Changes to a minibinder against an ArsR family transcriptional regulator

Target, from Gryllotalpicola reticulitermitis: MTVTEQSDVVPEAVGRFKDAISADSRLLVLLRLLRQPQTFPQLVAALDVSPAGCRQALDALEKAGYITPDAPGSGLRKRPNTVFCVVRGAIAADLGELVRAFAS

Starting binder, 68 residues: SEPFTEEEEKEILNSAEEGAIQIVKAKISKKKIRFQLKIAKIMLEMFEKPKHRERVKKLIKLFEEKLQ

Here is the predicted structure of the unmutated complex.
Amino acid sequence: MTVTEQSDVVPEAVGRFKDAISADSRLLVLLRLLRQPQTFPQLVAALDVSPAGCRQALDALEKAGYITPDAPGSGLRKRPNTVFCVVRGAIAADLGELVRAFAS
Amino acid sequence: SEPFTEEEEKEILNSAEEGAIQIVKAKISKKKIRFQLKIAKIMLEMFEKPKHRERVKKLIKLFEEKLQ
Repeated sequence: MTVTEQSDVVPEAVGRFKDAISADSRLLVLLRLLRQPQTFPQLVAALDVSPAGCRQALDALEKAGYITPDAPGSGLRKRPNTVFCVVRGAIAADLGELVRAFAS
Repeated sequence: SEPFTEEEEKEILNSAEEGAIQIVKAKISKKKIRFQLKIAKIMLEMFEKPKHRERVKKLIKLFEEKLQ
């Protein structure tokens, strides 16, 4: 079975954004990290998201390349003090592609 | 690490506003408008130029009104 509706040639940037922010909790985590780097406990304390929802959001955002932990080679749950930062260049590139695709 | 340059903000914003005109004219699905609203909220957090940020806020308001 294949998914063939919606124009099969979707720019990869569109897919990455959709996957990264498909749930409202994922958008909330991204928006918070765009304002300032945060640890996992800080995100849970600052946002109305469950710890499980926050973990899923961080996993999805890192898979898209939009955030990174400050510890090299670490998983998302290395330590409570791991700080997550946005990768602004990756977000900017995909944002530009998304916006231009809709305008053309 | 660096935010968009002012020129990049202007280019992206012009494109987003052109897309918004198409959404108004073509009666695009609410699912697509919700996605565009998410994009606009991200733009607002990434843009630095105050005049560009105000234009993004207008886009957000437009999309929110279309979802009512």

The site is a largely nonpolar, helical surface of the target. The binder's second helix lies across target Phe17, Ile21, Leu27, Leu34, Leu95 and Leu98, with Arg35 alongside, while its opening loop and first helix meet target Ala92, Gly96 and Val99. None of these binders has been made or assayed, and all structures and outcomes are computed. Each mutant is built on the incumbent, the best design so far, and compared with it.

Mutant 1. Of the incumbent and the M43P mutant, the incumbent is predicted to be by far the better binder. Met43, in the second helix, rests on target Leu95, whereas the mutant has no reliable bound structure. Proline lacks a backbone NH and probably distorts this helix.

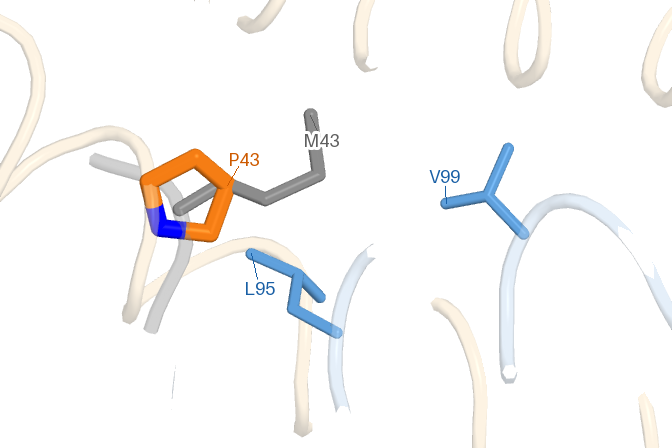
M43P beside target Leu95 and Val99, with the old side chain gray, the new one orange and target residues blue. Throughout, dashed lines are the polar contacts of just the one model drawn; only those that persist from model to model count as bonds in the text.

Mutant 2. With E45D, predicted association is disfavored relative to the incumbent. Like Glu45, Asp45 touches target Leu34 and forms a salt bridge with Arg35, but it no longer packs against that arginine. Binder Gln36 also leaves target Phe102. Charge alone seems insufficient, and glutamate's extra methylene may matter.

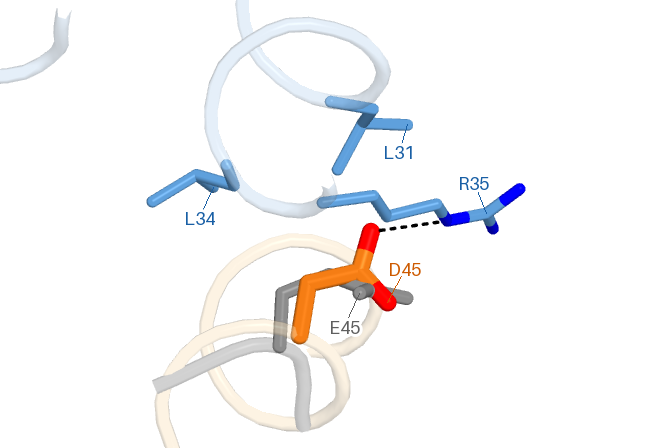
E45D with target Leu31, Leu34 and Arg35.

Mutant 3. The modelled affinity conferred by H52D roughly equals that of the incumbent, which is retained. Neither side chain at this third-helix position makes lasting contact with the target, which presumably explains the tolerance.

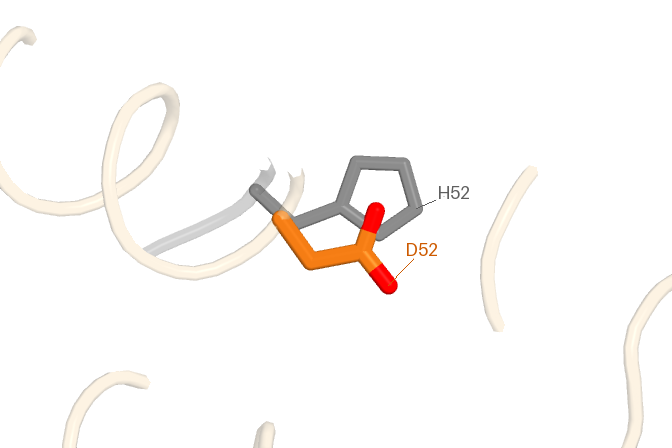
H52D, with no target residue near enough to draw.

Mutant 4. If P3A is introduced, binding is predicted to improve, and this mutant becomes the incumbent. Pro3, in the opening loop, has no stable target contact, and Ala3 only grazes target Arg88 and Ala92. Such light contact hardly explains the gain, though a freer backbone may help the loop settle.

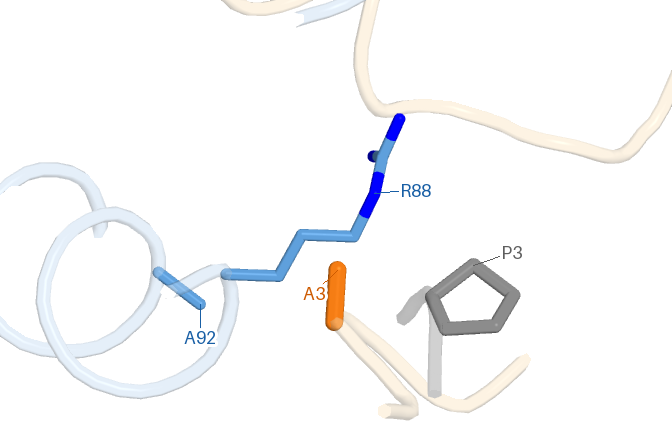
P3A with target Arg88 and Ala92.

Mutant 5. Given E45K, the mutant is expected to fall far short of the incumbent in binding. Glu45 lies against target Leu34 and Arg35. Lys45 touches Leu31 and Leu34 but brings a positive charge close to Arg35, and repulsion is a likely cause. Binder Ile42 and Met46 also lose hold of target Ile21 and Leu34, respectively, and a new salt bridge from binder Lys38 to target Asp24 does not compensate.

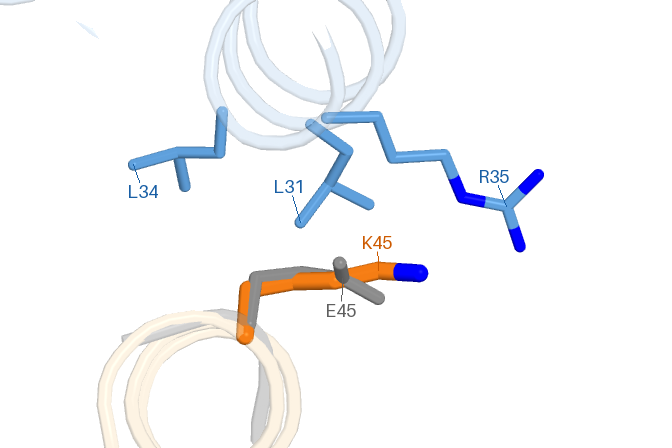
E45K with target Leu31, Leu34 and Arg35.

Mutant 6. With A20T applied, predicted binding is maintained, and the incumbent stands. Ala20, in the first helix, only brushes target Phe102, and Thr20 has no persistent contact, so little appears to be at stake.

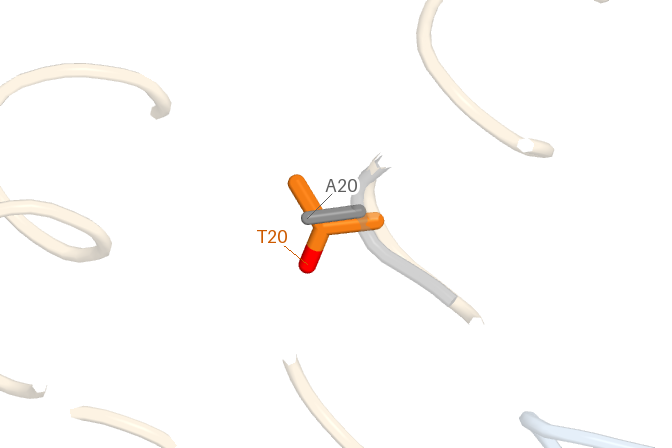
A20T, with no target residue in drawing range.

Mutant 7. Between the incumbent and M46V, the computation strongly prefers the incumbent. Met46, in the second helix, reaches target Leu34, Ile91 and Ala92, whereas Val46 merely skims Leu34 and Arg88. The short, branched side chain probably leaves this nonpolar patch unfilled.

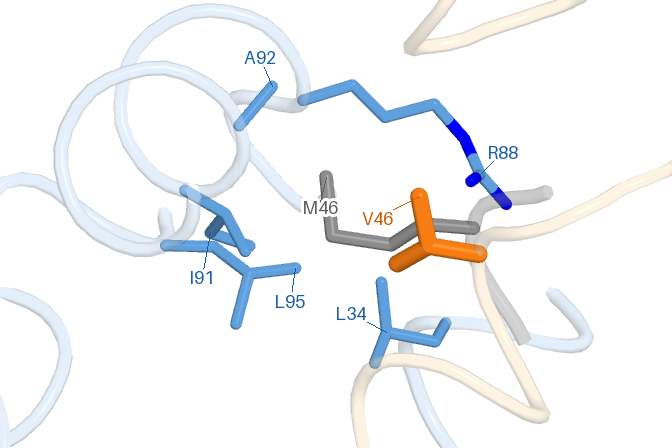
M46V with target Leu34, Arg88, Ile91, Ala92 and Leu95.

Mutant 8. For the binder carrying S15I and I39V, predicted association is favored over the incumbent, and both changes are carried forward. Ser15, in the first helix, scarcely meets target Val99, Arg100 and Ala103, while Ile15 sits firmly against them. Val39 preserves the contact of Ile39 with target Leu98. Added nonpolar burial at position 15 is a plausible cause, but the changes are not tested separately.

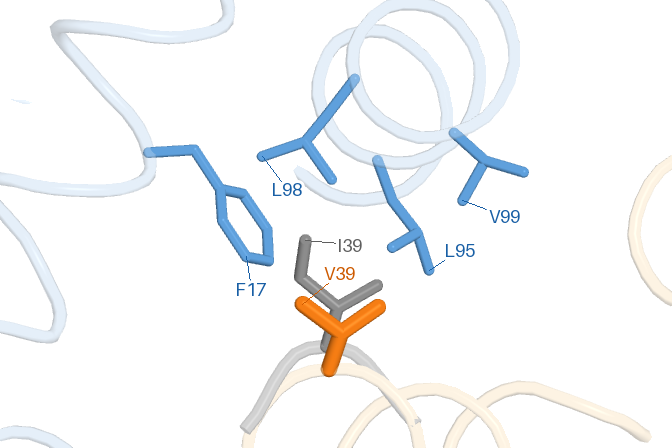
I39V with target Phe17, Leu95, Leu98 and Val99.

Mutant 9. The computed affinity conferred by I42A and E45K trails the incumbent's by a wide margin, and no dependable complex emerges. Ile42 had nestled among target Phe17, Ile21, Leu27 and Leu30. Glu45 had paired with Arg35 and made a backbone hydrogen bond with Arg88. Alanine would probably leave a cavity, but E45K is already very unfavorable alone, so the cost of I42A is unknown.

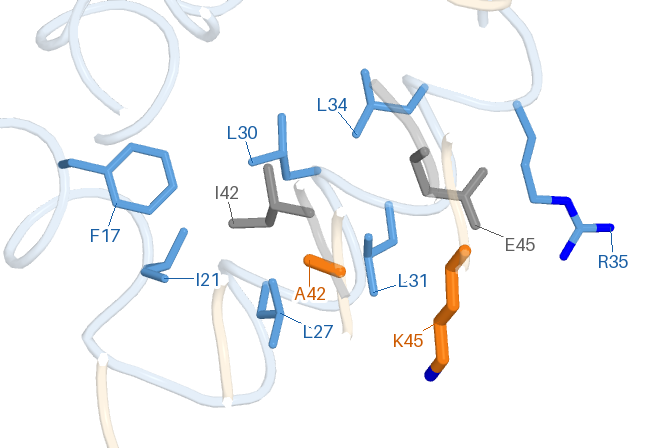
I42A and E45K with target Phe17, Ile21, Leu27, Leu30, Leu34 and Arg35.

Mutant 10. If I15W and K32I are introduced, modelled binding stays about the same, and neither is kept. Trp15 retains target Val99 but trades Arg100 and Ala103 for Leu98 and Phe102. Position 32 has no lasting target contact either way. Binder Ile12 and Phe35 gain nonpolar contacts, while Gln36 and Val39 lose theirs and Glu11 loses its salt bridge to target Arg100. Gains and losses may cancel.

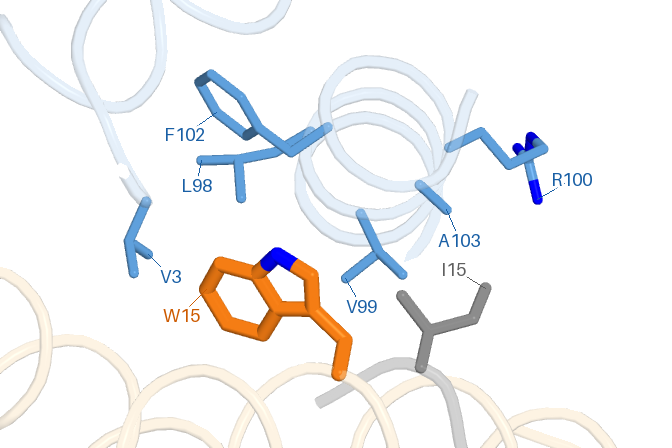
I15W with target Leu98, Val99, Arg100, Phe102 and Ala103.

Mutant 11. Given I12L, the mutant is expected to surpass the incumbent in binding, and it takes over. In the incumbent's first helix, Ile12 leans only on target Val99, while Leu12 also covers Gly96 and Arg100. Branching farther from the backbone probably lets leucine fit the shallow surface at the glycine.

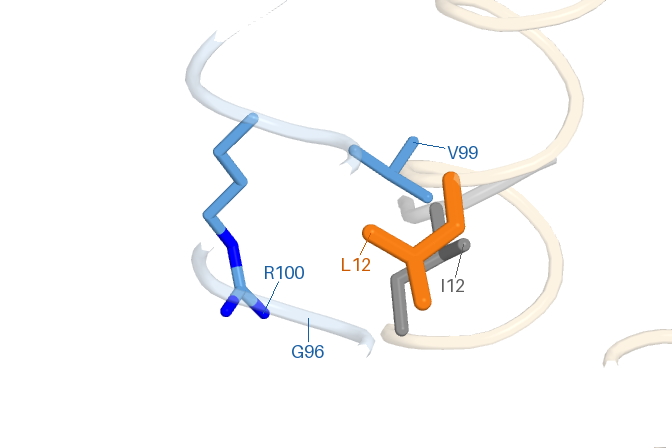
I12L with target Gly96, Val99 and Arg100.

Mutant 12. With V39A applied, predicted binding is reduced. Val39 sits against target Leu98 and Phe102, but Ala39 makes only glancing contact with these and Leu95. Since isoleucine and valine both reach Leu98, alanine is probably too small.

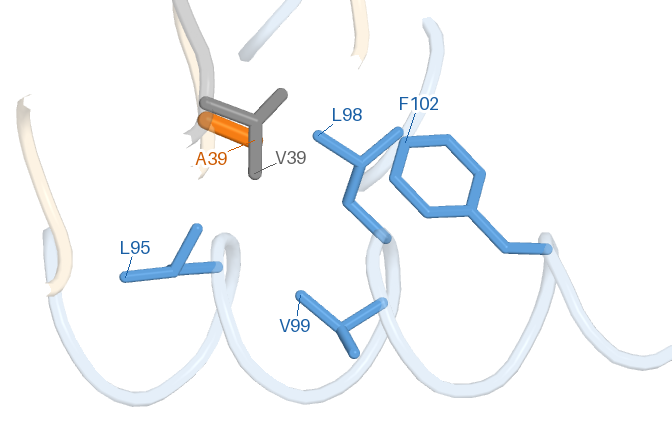
V39A with target Leu95, Leu98, Val99 and Phe102.

Mutant 13. Of the incumbent and the mutant with I42L and E45R, the incumbent is the better predicted binder. Leu42 keeps target Phe17, Leu27 and Leu30 but exchanges Ile21 for Leu31. Arg45 still lies along Leu34 and Arg35 but cannot form the salt bridge, and binder Met43 slips off target Leu95. The charge reversal is suspect, as with lysine, although neither change is isolated.

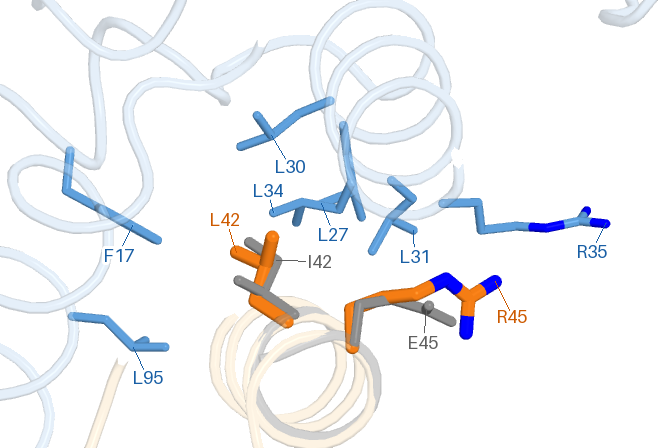
I42L and E45R with target Phe17, Leu27, Leu30, Leu31, Leu34 and Arg35.

Mutant 14. With V39K and M46Q, modelled association is strongly disfavored, and the binder docks differently. Val39 had contacted target Leu98 and Phe102, and Met46 target Ile91 and Ala92. Lys39 instead hydrogen-bonds to the backbone of target Val44, Leu47 and Val49, while Gln46 just brushes Pro51. The original nonpolar surface probably cannot accommodate this polar pair.

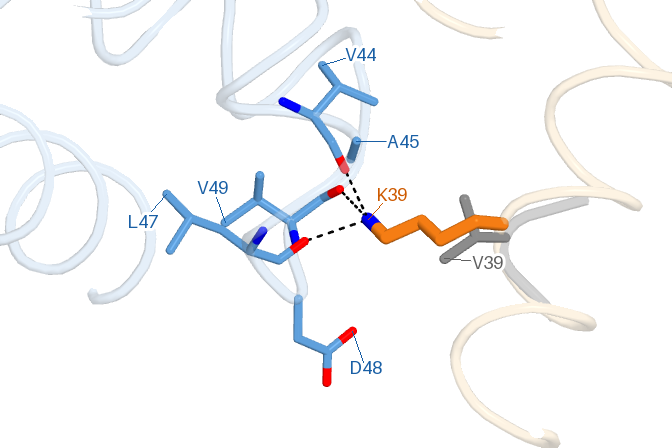
V39K, with the binders superimposed, beside target Val44, Leu47 and Val49.

Mutant 15. The predicted affinity conferred by M46D falls far below the incumbent's. Met46 covers target Ile91 and Ala92, whereas Asp46 yields no trustworthy placement. Burying a short, charged group there is probably costly, which together with the valine result suggests a need for both length and nonpolar character.

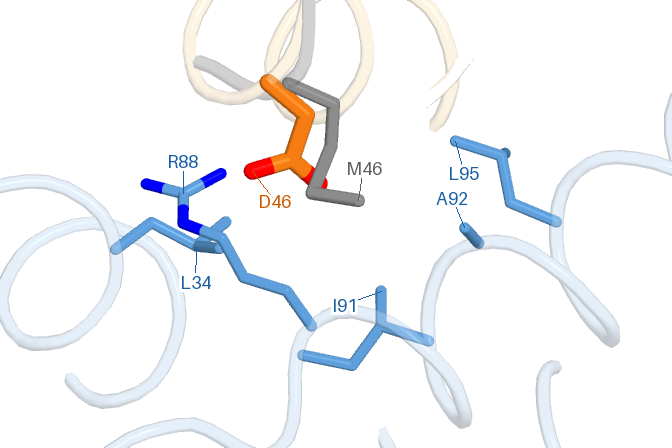
M46D, superimposed on the incumbent, with target Leu34, Arg88, Ile91, Ala92 and Leu95.

Mutant 16. If L12Q and E45W are introduced, binding is predicted to weaken greatly. Gln12 only grazes target Leu95, Gly96 and Val99, giving up leucine's close fit. Trp45 lies against Leu34 and Arg35 and makes a backbone hydrogen bond with Arg88, but the salt bridge is gone, as is that between binder Glu11 and target Arg100. Either change could be responsible.

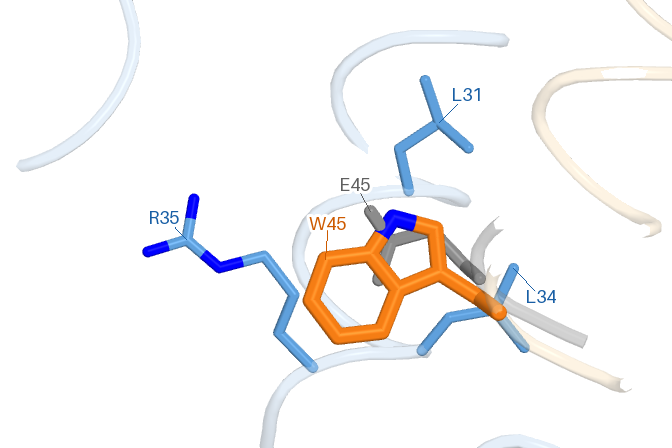
E45W with target Leu31, Leu34 and Arg35.

Mutant 17. Given S1E and F4A, the mutant is expected to bind far less well than the incumbent. Ser1 lightly touches target Arg88, and Phe4 rests on Ala92 and Leu95, but neither replacement holds a contact. Binder Leu12 and Ile15 also shed contacts along that target helix. Loss of an aromatic anchor is the likelier cause, though it is not isolated.

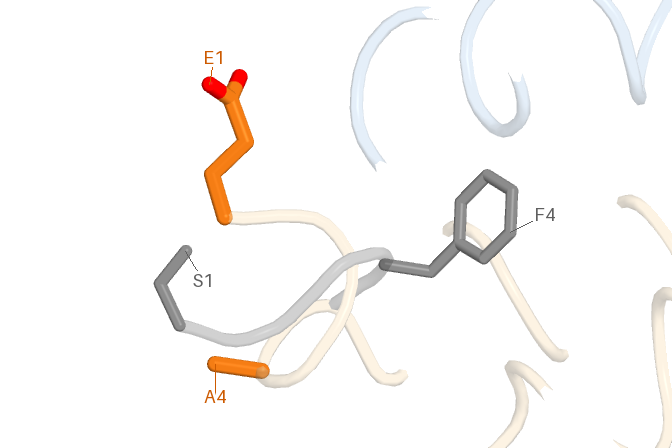
F4A and S1E, with the binders superimposed and no target residue near enough to draw.

Mutant 18. With G19E and K38R applied, predicted binding is enhanced, and both changes are kept. Gly19, in the first helix, has no stable contact, whereas Glu19 lies against target Phe102. Like Lys38, Arg38 touches target Leu27 and hydrogen-bonds to the Ile21 backbone. It gives up packing against Ile21 but adds a hydrogen bond to the Ser22 backbone and a salt bridge with Asp24. Binder Met46 gains target Leu95, while Ile42 loses Leu30. Arginine's broad hydrogen-bonding head and a helix stiffened by replacing glycine may both contribute.

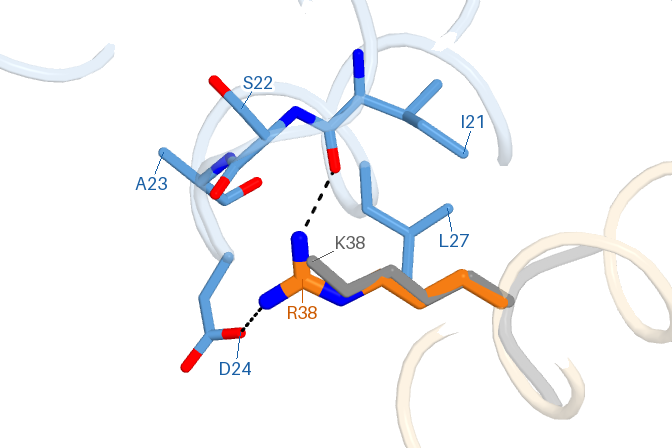
K38R with target Ile21, Ser22, Asp24 and Leu27.

The best design overall carries P3A, I12L, S15I, G19E, K38R and I39V. It has a confidently modelled interface and is predicted to bind far better than the starting binder.

Final binder: SEAFTEEEEKELLNIAEEEAIQIVKAKISKKKIRFQLRVAKIMLEMFEKPKHRERVKKLIKLFEEKLQ

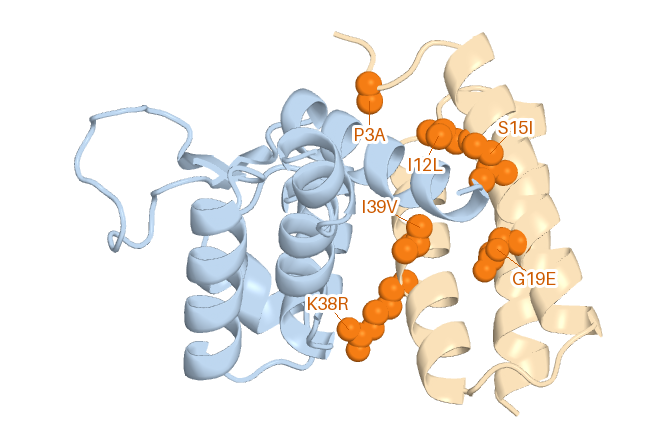
The final complex, with the target pale blue, the binder pale orange and side chains that differ from the start as orange spheres.

For this target, the predictions favor a nonpolar core on the binder's second helix: Phe35, valine or isoleucine at 39, Ile42, Met43 and the long Met46. These cover the target surface formed by Phe17, Ile21, Leu27, Ile91, Ala92, Leu95 and Leu98. Binder Phe4, Leu12 and a large nonpolar residue at 15 extend that cover from target Ala92 to Ala103, and alanine is preferred to proline at 3.

At the rim, the predictions favor complementary charges with enough reach: binder Glu45 for target Arg35, Glu11 for Arg100, and Arg38 for Asp24 and the neighboring backbone. Support for Arg38, Glu19 and the residues at 4, 15 and 42 comes only from paired changes, and Glu11 and Phe35 are never varied. The predictions disfavor proline at 43, small or polar side chains at 39 and 46, and a shorter acid or a positive charge at 45.